Q: Which surface of glutathione peroxidase from Agaricomycetes does this nanobody cover?

The target sequence is: MSAKDLVEKAIGGHQIAIFSKSYCPYCKRAKQLLKDNYPDATSVIYELDEMGEGSDIQAYLLQKTGQRTVPNVFIGQEHIGGCDDTVKAHSTKAIAPLLK

The starting nanobody is: QVQLVESGGGLVQAGDSLTLSCAASGRTDSILSMGWFRQHPGKEREFVASIFWSDGSTYYADSVKGRFTISRDDVKNMVYLQMNSLKPEDTAVYYCAALLLLAVGKTYYAKQYWGQGTQVTVSS

In silico complex, binder last:
């Protein structure tokens, strides 16, 4: 399965796409922030530690965005970044315009 | 909640062919892709081949290109792996895998399901 196709379908098919690891505290924080503040947005979550393609997906994300780390967050097809980037985007009111 | 049942494994000689089959049942309307991974003794599972359910696009690991062919029957929710020109290094447990998108409210979770595996042994 192409990691590119998995990533691009997740990003293109949902308002919020989160590439995550199930045990990661920063991932849990980003997911909770987005769920609490944008509950009506359609979201997709890939837990890369629970997928056979997880490493290939991270490699593709690094190639696509320059970011290897999780969480790796996309909103409105825009690359937001990690947990700190998501918190900043929320606090500066940059997220809501991407969800219209 | 999908069940995956593999069949077709066995003991063969180098150069032989073998066909693996996998039937999916349960929440099959949510399948994004199906495919095969394999696990050599003492190693992590590695990708072998996959097929995307929406358009039938196929993907192969470099080690099997030209020798293995994946195909599907999307009405019966079956996936097949035709393995030709088998080599001793193809010896592994082969796992059928399905990737589903499952909804909880407005959130979709990509969830991977595994079969129990079928042994393929290629003797020299």
């Amino acid at each position: 399965m192409s990691a590119k196709d998995l990533v691009e379908k997740a990003i293109g098919g949902h308002q919020i796409a989160i590439f995550s690891k199930s045990y990661c505290p920063y991932c849990k924080r980003a997911k909770q922030l987005l769920k609490d503040n944008y509950p009506d947005a359609t979201s997709v979550i890939y837990e890369l530690d629970e997928m056979g393609e997880g490493s290939d997906i991270q490699a593709y994300l690094l190639q696509k965005t320059g970011q290897r780390t999780v969480p790796n967050v996309f909103i409105g097809q825009e690359h937001i970044g990690g947990c700190d980037d998501t918190v900043k985007a929320h606090s500066t009111k940059a997220i809501a315009p991407l969800l219209k | 909640q999908v069940q995956l049942v593999e069949s077709g494994g066995g003991l063969v000689q180098a150069g032989d062919s073998l066909t693996l089959s996998c039937a999916a049942s349960g929440r099959t309307d949510s399948i994004l892709s199906m495919g095969w991974f394999r696990q050599h003794p003492g190693k992590e599972r590695e990708f072998v081949a996959s097929i995307f359910w929406s358009d039938g696009s196929t993907y192969y690991a470099d080690s099997v290109k030209g020798r293995f062919t994946i195909s599907r029957d999307d009405v019966k929710n079956m996936v097949y792996l035709q393995m030709n020109s088998l080599k001793p290094e193809d010896t592994a447990v082969y796992y059928c895998a399905a990737l589903l998108l499952l909804a909880v409210g407005k959130t979709y979770y990509a969830k991977q399901y595994w079969g129990q595996g079928t042994q393929v042994t290629v003797s020299s």

A: It covers the target's N-terminal helix, the strand from Ser43 to Tyr46, and nearby loops. The nanobody's CDR2 faces the helix, while CDR3 pairs backbone to backbone with the strand. Numbering runs sequentially along each chain rather than by an antibody scheme. All structures and effects here are computed from predicted interfaces, not measured.

Q: With that nanobody as the baseline, is Tyr59Arg in CDR2 predicted to be good or bad for binding?

A: Neither, so the baseline stays. Tyrosine rests against the target's Met1, Ser2 and Asp5, hydrogen bonding to Asp5. Arginine keeps all three neighbors and makes a salt bridge instead, while the binder's Phe47 loses target Met1. An exposed charge pair may be worth little more than the bond it replaces.

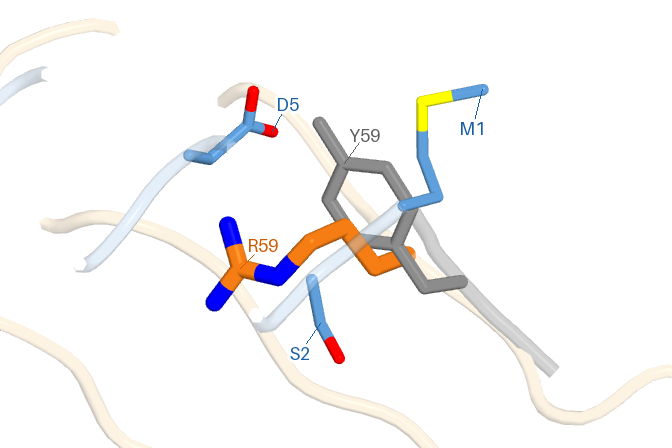
Tyr59Arg is shown with the old side chain gray, the new one orange, and target Met1, Ser2 and Asp5 blue. Throughout, dashed lines are the polar contacts of just the one model drawn; some don't hold up in repeat predictions, and the text doesn't count them.

Q: In the model, does Tyr59Gln tighten or loosen the complex?

A: Neither; the baseline stands. Glutamine reaches only the target's Ser2, and the binder's Phe47 and Ser50 stop packing against target Met1. The contacts don't explain why these losses cost so little.

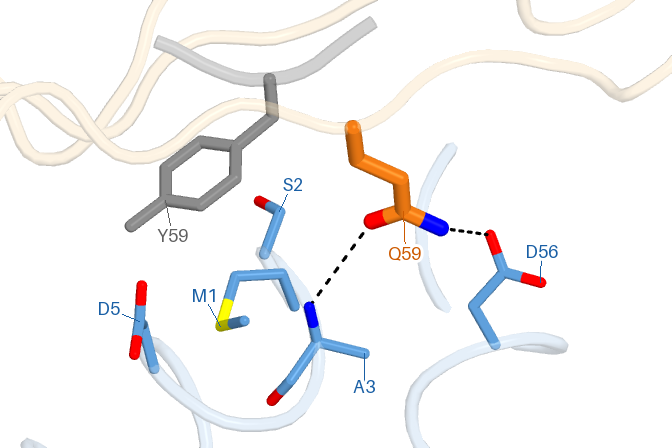
Tyr59Gln is shown near target Met1, Ser2 and Asp5.

Q: What's the predicted binding verdict on Ala110Leu in CDR3?

A: Strongly unfavorable, and it is dropped. Alanine shares backbone hydrogen bonds with target Ile45 and sits against target Tyr46. With leucine, no reliable bound arrangement emerges. Plausibly, a bulky branched side chain cannot fit where the backbones run so close.

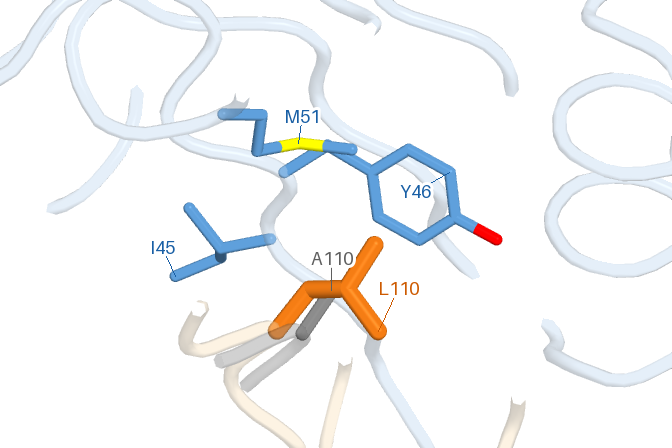
Ala110Leu is shown with target Ile45, Tyr46 and Met51.

Q: Is Ser54Ala in CDR2 expected to enhance or reduce affinity?

A: It is expected to enhance it greatly, and this candidate becomes the baseline. Serine only grazes target Lys9, and alanine has no lasting target contact. The binder's Phe47 and Ser50 also let go of target Met1. Removing the hydroxyl might favor a better loop shape, but the contacts don't account for the gain.

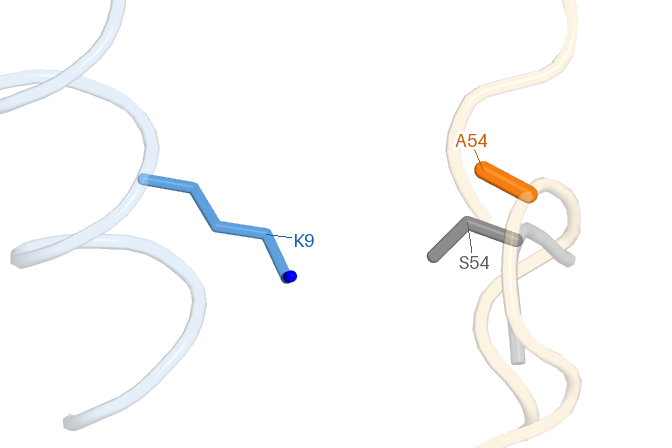
Ser54Ala is shown with target Lys9.

Q: Up, down or flat: predicted binding after Leu32Phe in CDR1 together with Tyr59Ile?

A: Far down, so neither is kept. Leu32 brushes the target's Leu6 and Tyr46, whereas phenylalanine leans on target Lys9. Isoleucine keeps tyrosine's neighbors but cannot hydrogen bond to target Asp5. The binder's Leu99 also loses target Leu6. Either substitution, or both, could be responsible.

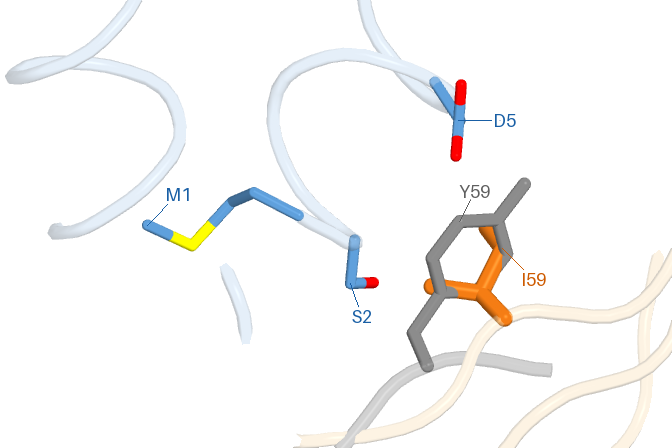
Tyr59Ile is shown with target Met1, Ser2 and Asp5.

Q: Is Tyr108Leu in CDR3 good or bad for modelled binding?

A: Very bad, and the tyrosine stays. Both residues touch the target's His14 and Val44 and pair with its backbone at Ser43 and Ile45. The binder's Thr107 even gains a hydrogen bond to target Ser43. That leaves the drop unexplained, though a broad aromatic ring may cover this patch better.

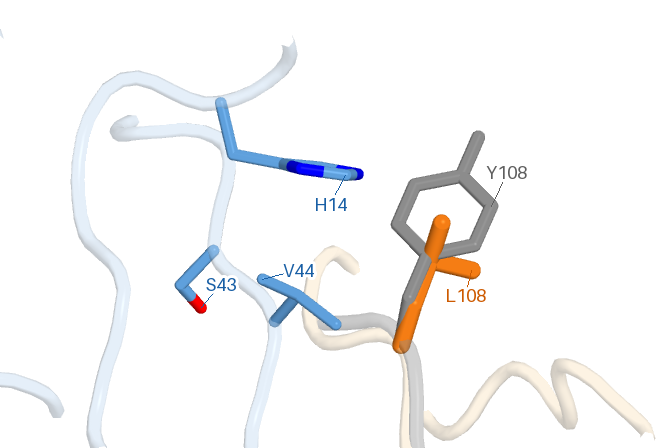
Tyr108Leu is shown with target His14, Ser43 and Val44.

Q: Does Tyr59Ser tighten or loosen the predicted complex?

A: It loosens it greatly, so the baseline holds. Serine touches the target's Met1 and Ser2 but no longer reaches Asp5. That loss alone is an incomplete explanation, since glutamine loses Asp5 harmlessly, albeit on the earlier baseline.

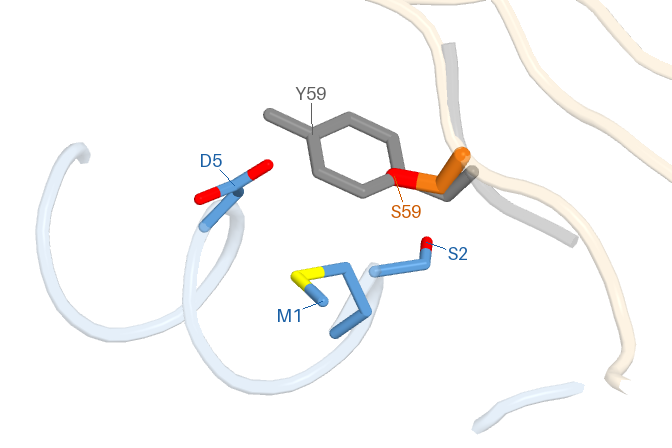
Tyr59Ser is shown with target Met1, Ser2 and Asp5.

Q: What's the model's binding verdict on Asp55Glu in CDR2?

A: Favorable, and it joins Ala54 in the baseline. Both acids form a salt bridge with target Lys9. Glutamate is one carbon longer, which may let it meet the lysine with less strain.

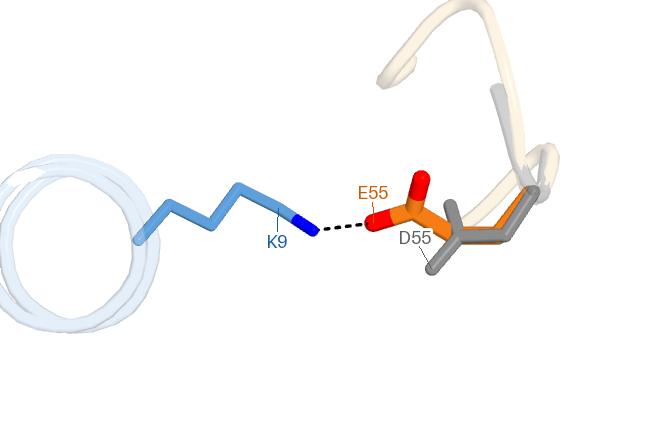
Asp55Glu is shown with target Lys9.

Q: Is Glu55Asp, combined with Gln112Leu in CDR3, expected to enhance or reduce affinity?

A: A large reduction is expected, and both are discarded. Gln112 lies against target Met51 and hydrogen bonds to the target's Gly52 backbone and Glu53; leucine merely skims target Glu50. The nanobody shifts, so Asp55 lacks the bridge to target Lys9 and sits near the like-charged target Asp5. The binder's Phe52 loses both those residues, and new contacts elsewhere evidently fail to compensate. This candidate cannot apportion the blame.

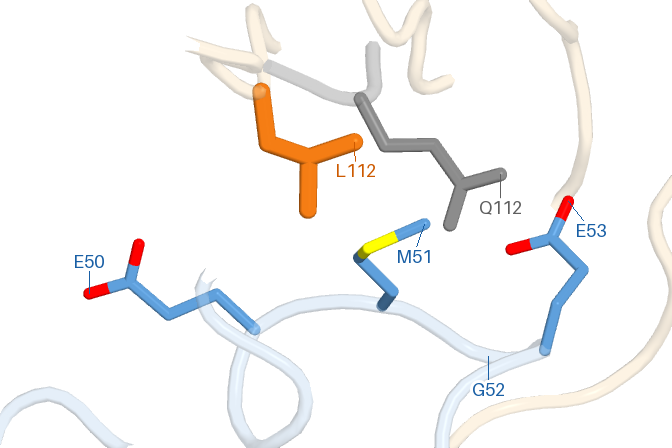
Gln112Leu is shown with target Glu50, Met51, Gly52 and Glu53.

Q: Up, down or flat: modelled binding after Glu55Gln?

A: Down, so glutamate remains. Glutamine is similar in size but neutral, and the salt bridge to target Lys9 disappears with nothing in its place. Alongside the aspartate result, this suggests that both charge and reach matter.

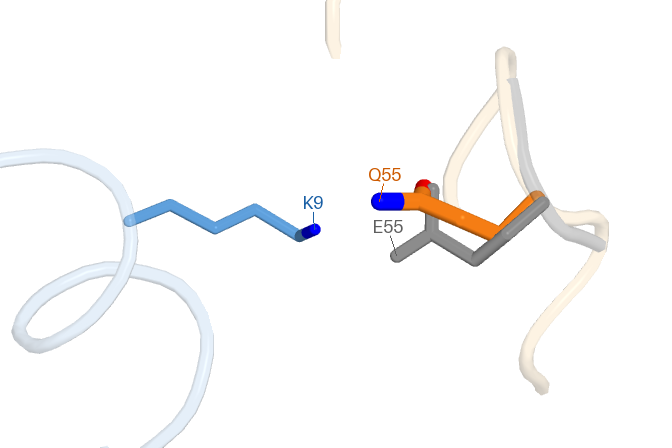
Glu55Gln is shown with target Lys9.

Q: Is Gln112Leu alone predicted to be good or bad for binding?

A: Very bad, and it is rejected. The model finds no dependable placement for the nanobody. Leucine's side chain cannot make glutamine's hydrogen bonds to the target loop at Gly52 and Glu53, which probably help anchor CDR3. This substitution is damaging even without Glu55Asp.

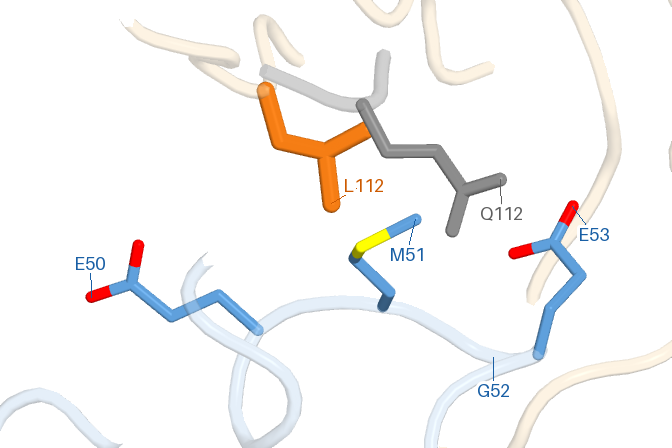
Gln112Leu is shown beside the target loop from Glu50 to Glu53.

Q: In the model, do Ser33Thr in CDR1 and Lys106Gln in CDR3 tighten or loosen the complex?

A: They tighten it, and both enter the baseline. Ser33 has no persistent target contact by now, while threonine lightly touches target Leu6. Gln106 keeps lysine's contacts, packing against target Asp40 and hydrogen bonding to the target backbone at Asp40 and Ser43. The binder's Phe47 gains target Glu53 as Gln112 loses its bond to it. This candidate alone cannot say which substitution helps.

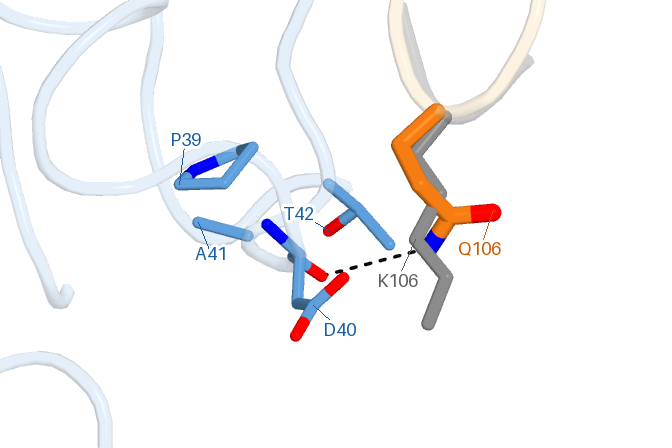
Lys106Gln is shown with target Pro39, Asp40, Ala41 and Thr42.

Q: What's the predicted verdict on the reversal Gln106Lys?

A: Indifferent, so glutamine stays. Lysine trades target Asp40 for Thr42 and retains the backbone pairing with target Ser43. This points to Thr33 as the likelier source of the preceding gain, perhaps through its extra methyl near target Leu6.

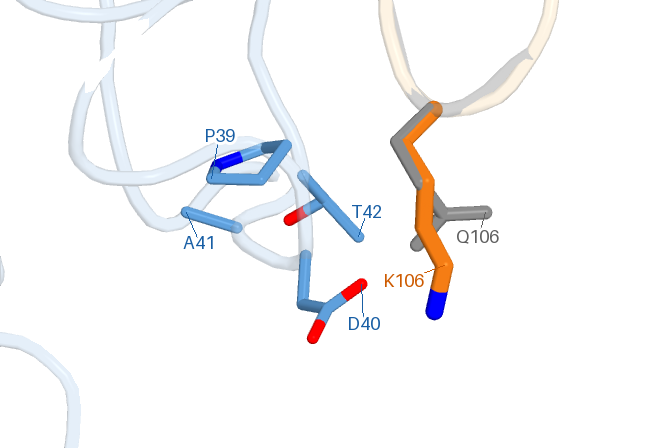
Gln106Lys is shown with the target loop from Pro39 to Thr42.

Q: Is Thr107Asn in CDR3 expected to enhance or reduce affinity?

A: It is expected to reduce it, and is not kept. Threonine nestles against the target's Ser43 and Ile45; asparagine swaps that for a hydrogen bond to Ser43. The binder's Gln106 and Tyr108 each add some packing, apparently too little to replace the nonpolar contact with target Ile45.

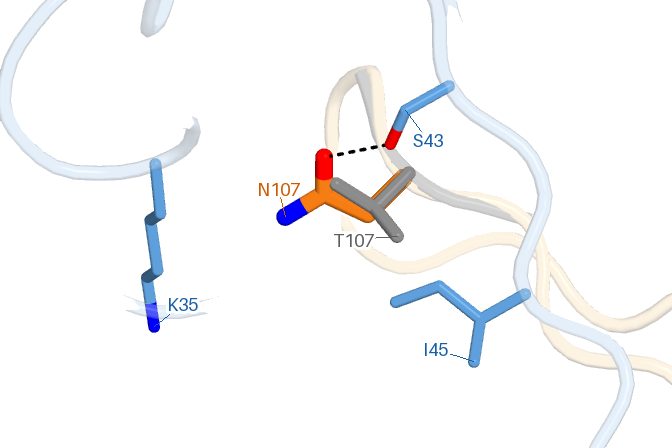
Thr107Asn is shown with target Lys35, Ser43 and Ile45.

Q: Up, down or flat: computed binding after Thr107Ser?

A: Down, leaving the baseline unchanged. Serine likewise hydrogen bonds to target Ser43 and loses target Ile45. It differs from threonine by just a methyl, so that group probably supplies useful packing. Threonine's branching also suits a strand conformation.

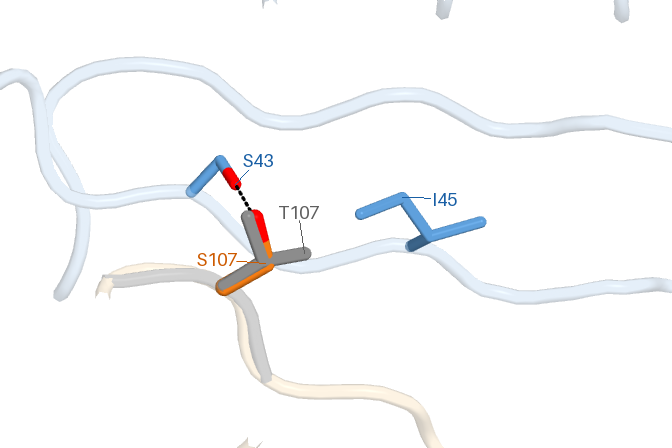
Thr107Ser is shown with target Ser43 and Ile45.

Q: Are Tyr59Lys and Ala110Ser together good or bad for predicted binding?

A: Bad, and neither is adopted. Lysine keeps the target's Met1 and Ser2 and replaces the hydrogen bond to Asp5 with a salt bridge. Serine keeps alanine's contacts, adding target Met51 and a hydrogen bond to the target's Glu47 backbone, while the binder's Leu101 gains target Tyr46. These contacts neither explain the decline nor identify which substitution causes it.

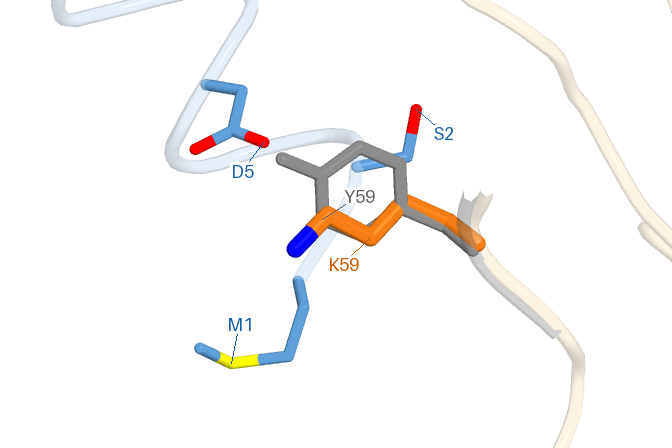
Tyr59Lys is shown with target Met1, Ser2 and Asp5.

Q: Which candidate is best overall?

A: The one carrying Ser33Thr, Ser54Ala, Asp55Glu and Lys106Gln. Its interface is modelled with confidence, and it is predicted to bind far better than the starting nanobody.

Its sequence is: QVQLVESGGGLVQAGDSLTLSCAASGRTDSILTMGWFRQHPGKEREFVASIFWAEGSTYYADSVKGRFTISRDDVKNMVYLQMNSLKPEDTAVYYCAALLLLAVGQTYYAKQYWGQGTQVTVSS

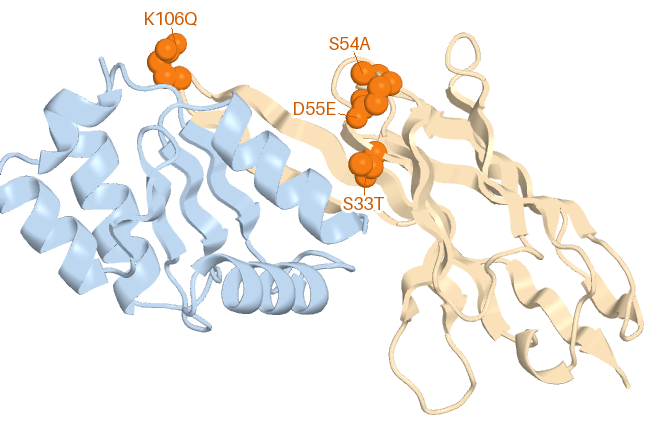
The whole final complex is shown with the target pale blue, the binder pale orange, and side chains that differ from the start as orange spheres.

Q: What does this target want from a binder?

A: The predictions favor a CDR3 that pairs with the target strand through binder positions 106, 108 and 110. Position 106 accepts glutamine or lysine, 107 prefers threonine against target Ile45, 108 prefers aromatic tyrosine, and 110 does well with small alanine. Gln112 supplies a polar link to the target's Gly52 backbone.

Along the target helix, they favor glutamate at binder position 55 opposite target Lys9, alanine at 54, and probably threonine at 33. Tyrosine at 59 is unbeaten, though arginine and glutamine match it on the starting nanobody. The binder's Phe52 and Leu99 cover target Leu6, Phe37 and Trp114 cover target Gly52, and Lys111 pairs with target Glu50, but these positions are untested.

The predictions argue against leucine at binder positions 108, 110 or 112, serine at 59, losing the charge at 55, and trading threonine's packing at 107 for a hydrogen bond.